# Minibinder interface with an HTH iclR-type domain-containing protein

A leucine on a target helix sits at the heart of this site, with nonpolar loop residues and several polar and charged side chains nearby. The target is an HTH iclR-type domain-containing protein, and the binder is a helical minibinder of 66 residues.

Target sequence: MRVPLADWMTPADRSILERLQNEGNDELVLTPALIAENTDYARTTVREHLGTLLDHELVEYHDEERAIYRLSERGRAYLAGEIDAAELENSE

Starting binder: SQFSESFFAAVAQLAKDGDLREMRGSMEELRENGKSKEVFARAYAKHAKEIEANPEAKAIFMEFIQ

Backbone model:
């Protein structure tokens, strides 16, 4: 079952995180284009939501020069259900 | 693997759009995840129209084939 969304999150944000997590396999490091290929979202939407996820520290750059993203430690904790939605909503 | 042939379609679109920073990043991740130069060569042949629309993108792609 999927971890619930924080109030600022959309399904796109959770889908991006889940793609980077790649549950059952090694975590992925991906560009927005590669993330978009495995979601229902366009590349421009993915880029926009990656900006939001960076601001909330749920993702981080693997290689900023090449636009490659990865889960942060906080992103891993969120997907594991170790951060409740209230904490995410108050952690500006 | 998690890096299907559809990922090369995404790379070709980046090339056509001229988004070379992200194109290079995407190609580096594909190679890191086991795609051989022969796979890149086949991808180039399949998507040549999009890749060749941008000469700089073509040059980048050729780096991964050679």
């Amino acid at each position: 079952m999927r971890v619930p969304l924080a109030d600022w999150m959309t399904p796109a944000d959770r889908s991006i995180l889940e793609r980077l997590q790649n549950e059952g396999n090694d975590e992925l490091v991906l560009t927005p284009a590669l993330i978009a290929e495995n979601t229902d979202y366009a590349r421009t939407t993915v880029r926009e939501h990656l900006g939001t996820l960076l601001d909330h520290e749920l993702v981080e750059y693997h290689d900023e020069e090449r636009a490659i993203y990865r889960l942060s430690e906080r992103g891993r904790a969120y997907l594991a259900g170790e951060i409740d939605a209230a904490e995410l909503e108050n952690s500006e | 693997s998690q890096f299907s042939e559809s990922f090369f379609a995404a790379v070709a679109q980046l090339a056509k759009d001229g988004d070379l920073r992200e194109m290079r990043g995407s190609m580096e991740e594909l190679r890191e995840n086991g795609k051989s130069k022969e796979v890149f060569a086949r991808a180039y042949a399949k998507h040549a129209k999009e890749i060749e629309a941008n000469p700089e993108a073509k040059a980048i792609f050729m780096e991964f084939i050679q």

All structures and binding effects come from computed models of the complex, not from measurement. Each candidate is made from, and compared with, the best design so far, called the template.

## Helix 1 and the target's E37 and N38

S6->E/F7->D is predicted to be a large gain for binding. Binder F7 lies against target L34, E37 and N38; aspartate keeps the L34 contact and hydrogen-bonds to N38, which may suit this partly polar surface better. Binder E6 brings a like charge close to target E37, and salt bridges from binder D17 to target R43 and binder E22 to target R47 disappear. Both replacements enter the template.

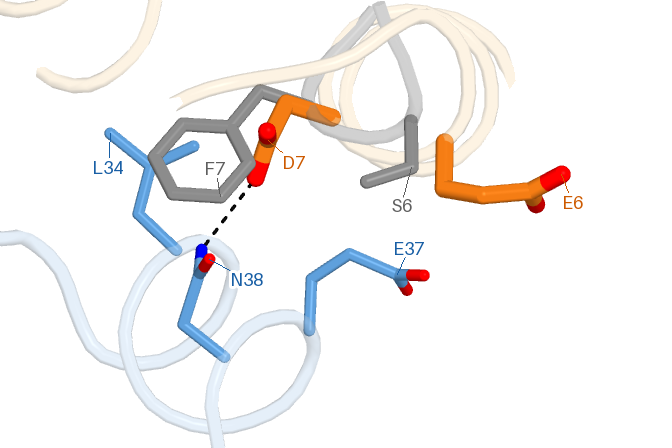
S6->E/F7->D beside target L34, E37 and N38, with old side chains gray, new ones orange and target residues blue. Only one of the repeated predictions is pictured each time, with dashes for its possible hydrogen bonds; some don't hold up in repeat predictions, and the text doesn't count them.

## The center, around the target's T31 and L34

The predicted affinity conferred by S26->F falls far below the template's. Binder S26, on helix 2, hydrogen-bonds to target T31 and rests against L34. The candidate has no reliable modelled pose, plausibly because phenylalanine loses the hydroxyl and needs much more room.

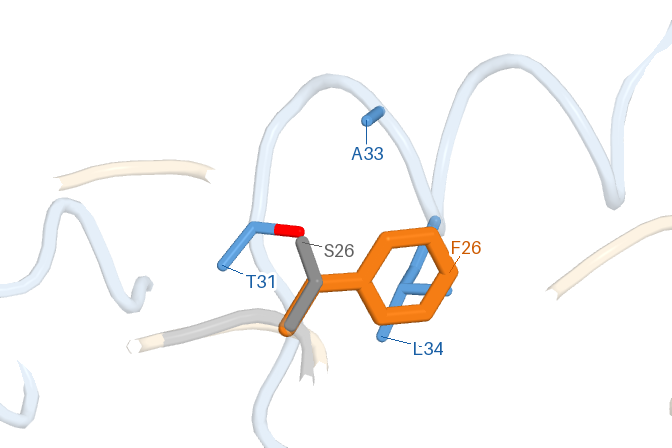
S26->F laid onto the template's pose, with target T31, A33 and L34.

For the binder carrying A10->E/L30->D, modelled association is strongly disfavored relative to the template. Binder A10, on helix 1, touches target E37, while binder L30, on helix 2, only grazes target L34. No dependable pose emerges. Repulsion from target E37 could contribute, as could aspartate's poor fit within helices.

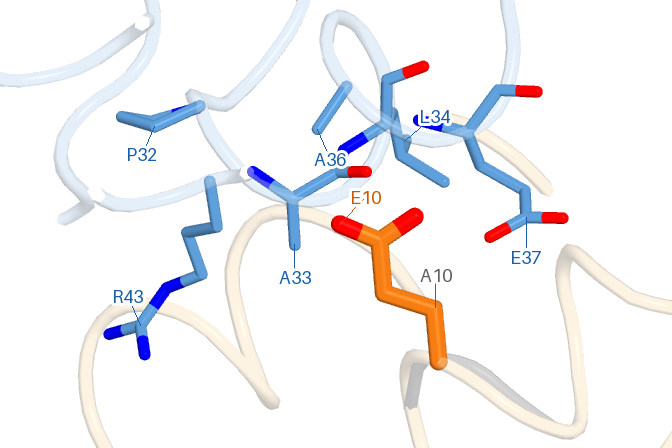
A10->E laid onto the template's pose, near target A33, L34, E37 and R43.

When Q2->D/S26->R is introduced, predicted binding is greatly weakened. In the template, binder loop residue Q2 hydrogen-bonds to target N22, and binder S26 to target T31. The candidate cannot be placed with confidence. Crowding at position 26 would fit both arginine and phenylalanine, although Q2->D may share responsibility.

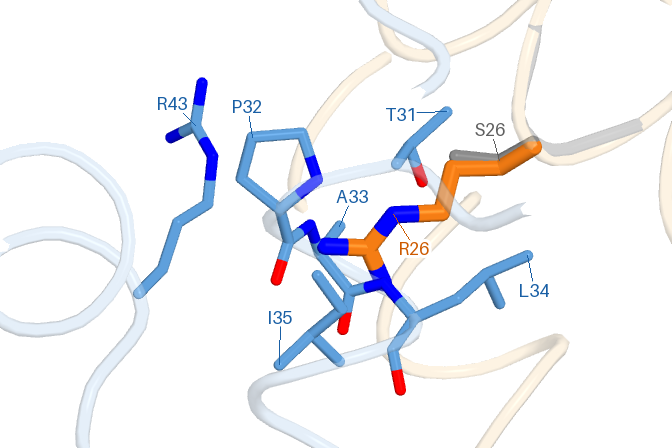
S26->R laid onto the template's pose, near target T31, A33 and L34.

## Polar contacts along both helices

As a variant of the template, E22->S/E29->W is a much weaker binder in the model. On helix 2, binder E22 touches target T31 and P32, hydrogen-bonds to the A33 backbone and pairs with R43; binder E29 lies against target V29 and I68. The candidate docks differently, with its S22 hydrogen-bonding to target R19 and N38 and its W29 against target A33 and E37. One or both original side chains probably help set the orientation.

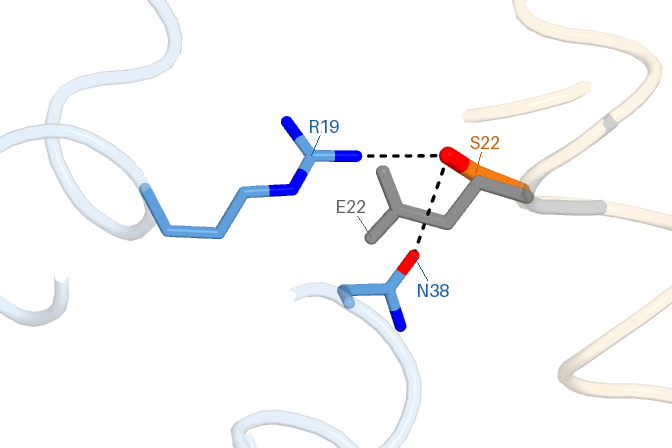
E22->S with the old binder laid onto the new pose, beside target R19 and N38.

E6->S/E32->S is a computed gain for binding. Back at binder position 6, serine hydrogen-bonds to target E37, where glutamate puts two negative charges together. Binder position 32 makes no lasting contact either way, so relief of repulsion is the likelier explanation, though it is not tested alone. Both replacements are carried forward.

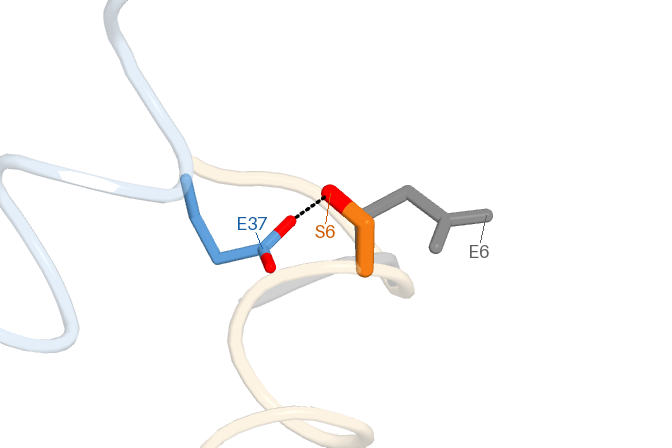
E6->S beside target E37.

The affinity expected from E22->I/E29->F trails the template's by a wide margin. Isoleucine cannot reproduce the bonds from binder E22 to target R43 and the A33 backbone, and phenylalanine adds bulk near target V29 and I68. The pose is uncertain, and either replacement could be responsible.

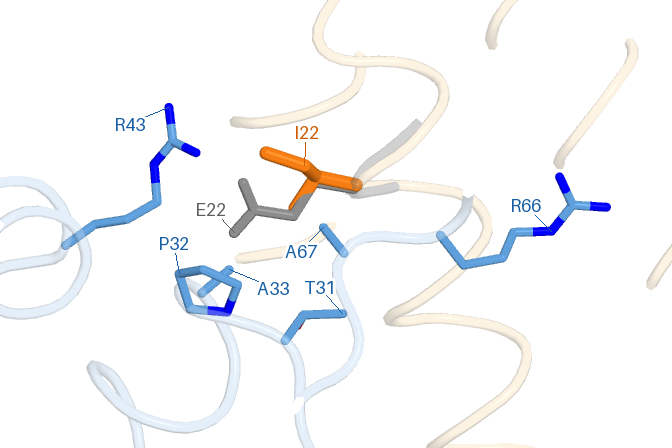
E22->I laid onto the template's pose, near target T31, P32, A33 and R43.

With S6->N/E22->K, predicted association is heavily disfavored, and no trustworthy pose results. Asparagine alters the binder side chain that hydrogen-bonds to target E37, while lysine reverses the charge facing target R43. Every replacement of binder E22 accompanies a large loss, suggesting that its carboxylate matters, but each comes with a second change.

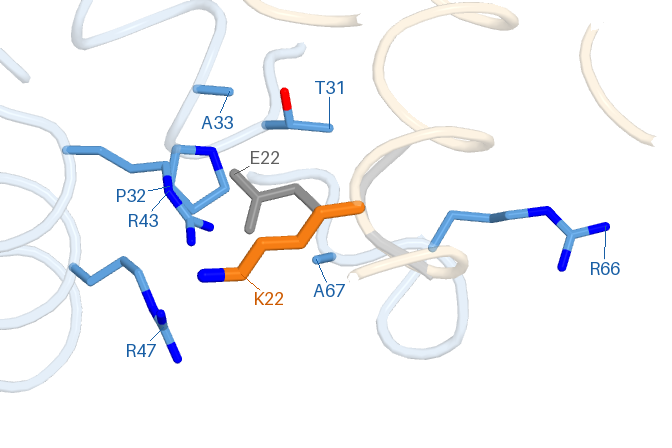
E22->K laid onto the template's pose, near target A33, R43 and R47.

## Helix 2 and the target's loop and strand residues

Introducing R21->L/G25->Y sharply weakens modelled binding. Binder R21 hydrogen-bonds to the backbone of target E64 and E65 and lies along E65, R66 and A67. Binder G25 just brushes target T31, R66 and I68. Leucine cannot make those side-chain bonds, and tyrosine may not fit, but no reliable pose is available to check either idea.

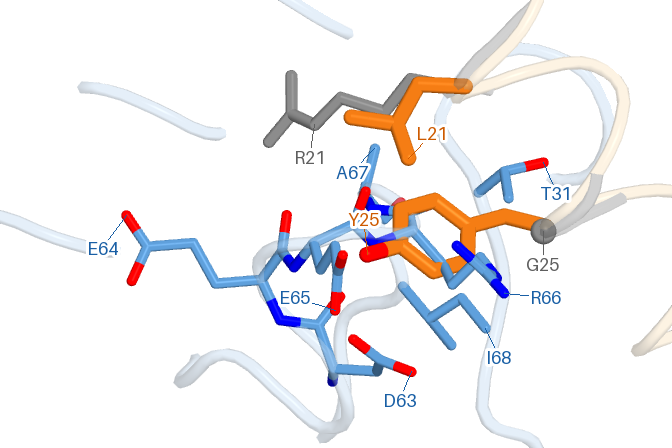
R21->L/G25->Y laid onto the template's pose, with target T31 and D63 through I68.

The D7->N/G25->D candidate is predicted to be a far weaker binder, again with an unresolved pose. Asparagine could in principle preserve the hydrogen bond from binder position 7 to target N38. Suspicion therefore leans toward the loss of binder G25, shared with the previous candidate, though neither candidate isolates it.

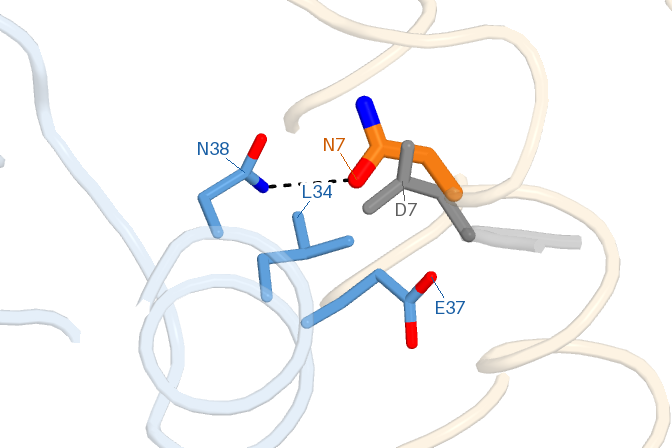
D7->N beside target L34, E37 and N38.

E29->I is a predicted gain for binding. Binder E29 reaches target V29 and I68; isoleucine keeps both and adds target L30 and L34. A branched hydrocarbon probably suits this nonpolar patch better than a carboxylate, which is costly to remove from water. The gain comes even though binder R21 loses its contacts with target R66, A67 and the E64 backbone. I29 joins the template.

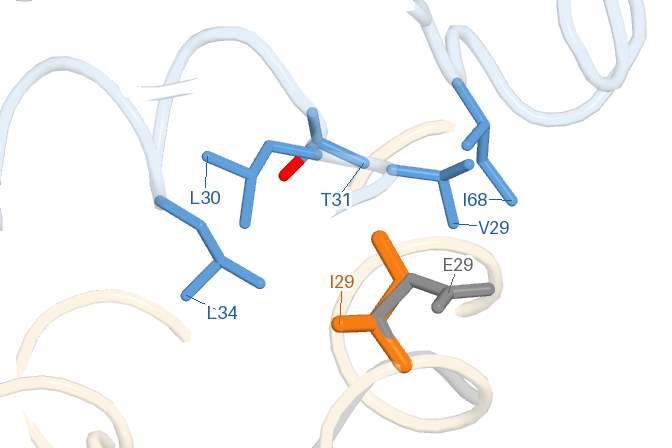
E29->I among target V29, L30, T31, L34 and I68.

The computed affinity with Q13->A/R21->K roughly equals the template's. Binder position 13, on helix 1, has no persistent target contact before or after. Binder R21 now forms a salt bridge with target E65, whereas lysine rests against target E65 and R66 without one. Another long, positive side chain seems acceptable, but the template is unchanged.

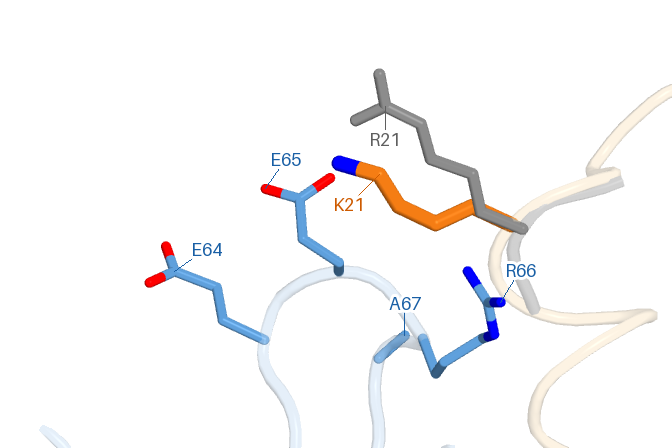
R21->K beside target E64, E65, R66 and A67.

## The flanks and helix 1

For the binder carrying L14->E/E28->W, association is disfavored in the model. Binder L14, on helix 1, touches target A33 and R43; glutamate keeps only A33 and forms no salt bridge. On helix 2, binder W28 meets target I68, giving up E28's salt bridge to target R66 along with its like-charge approach to D63. Binder S6 also loses its hydrogen bond to target E37. These losses apparently outweigh new packing by binder Q2 and A10.

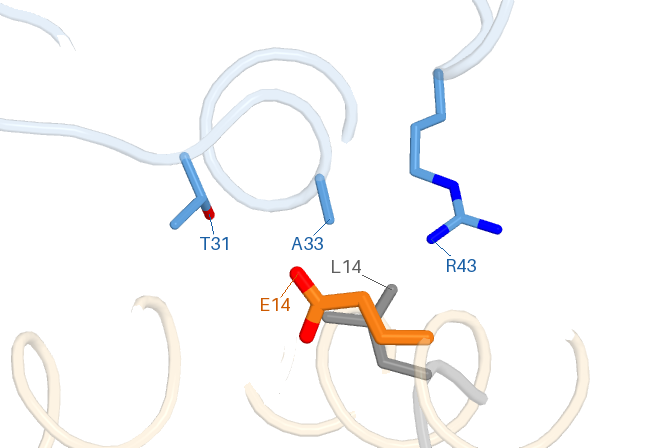
L14->E beside target T31, A33 and R43.

When Q2->N is introduced, predicted binding is essentially unchanged. The shorter amide in the binder's N-terminal loop still hydrogen-bonds to target N22 and also touches L28. The added contact brings no evident benefit, and Q2 stays.

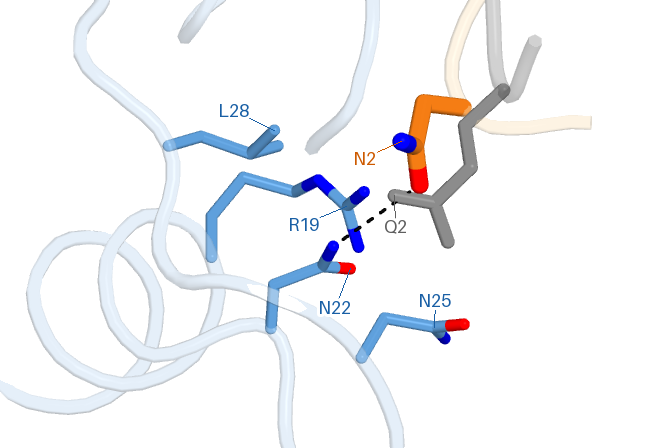
Q2->N beside target R19, N22, N25 and L28.

As a variant of the template, D7->A/A10->I is expected to bind more weakly. Binder A7 loses the hydrogen bond to target N38 and only skims L34 and E37, while binder I10 reaches target A33 as well as E37. Binder Q2 and F3 gain contacts, but binder I29 parts from target V29. The missing bond or the extra bulk could explain the loss.

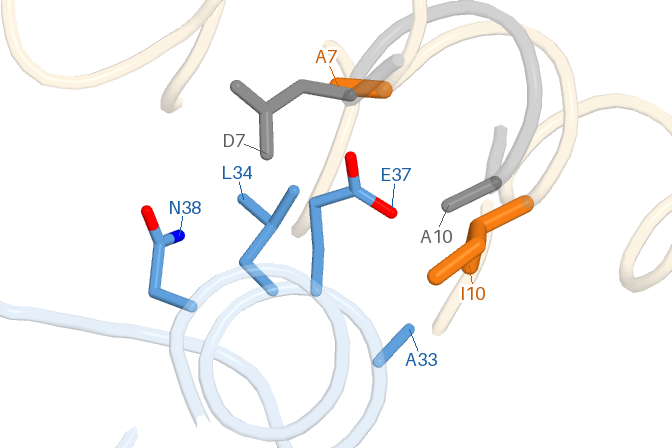
D7->A/A10->I beside target A33, L34, E37 and N38.

Q2->N/K46->R is about binding-neutral in the prediction and is not carried forward. Binder position 46, on helix 3, has no stable target contact with either side chain. Binder N2 this time lacks the hydrogen bond to target N22, suggesting that this bond contributes little.

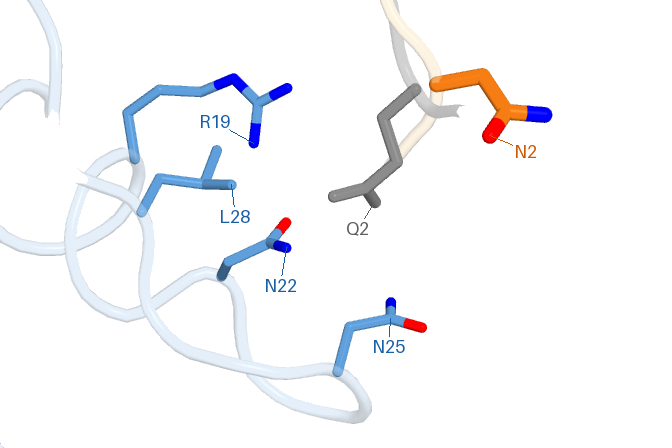
Q2->N, from Q2->N/K46->R, beside target R19, N22, N25 and L28.

## The whole interface

The best design carries F7->D/E29->I/E32->S relative to the start. It has a confidently modelled interface and is predicted to bind far better.

Final binder: SQFSESDFAAVAQLAKDGDLREMRGSMEILRSNGKSKEVFARAYAKHAKEIEANPEAKAIFMEFIQ

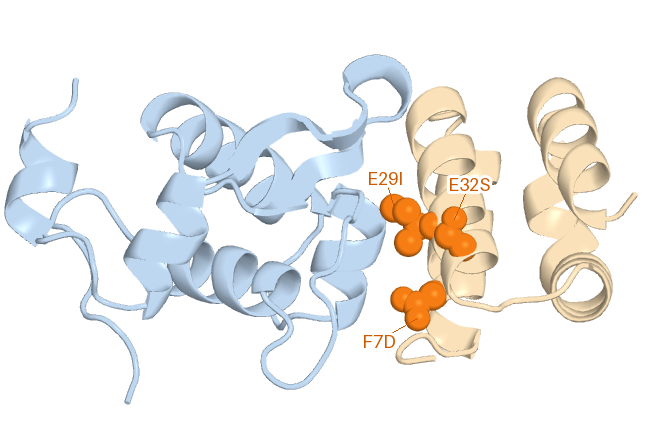
The final complex, with the target pale blue, the binder pale orange and side chains that differ from the start as orange spheres.

On helix 1, the predictions favor serine at position 6 and aspartate at 7, hydrogen-bonding to target E37 and N38 respectively, with a small alanine at 10 and leucine at 14. Just before that helix, binder F3 covers target L28 and L30, though it is never varied.

On helix 2, they favor isoleucine at 29 for the target's nonpolar patch and serine at 26 for target T31, both supported by single replacements. Paired replacements point to glutamate at 22 for target R43 and the A33 backbone, glycine at 25, glutamate at 28 for target R66, and arginine or lysine at 21. Binder positions 2, 13 and 46 tolerate mild changes.

The predictions disfavor bulk at binder position 26 and, less directly, larger residues at 10 or 25, loss of the carboxylate at 22, and glutamate at 6 or 10 facing target E37.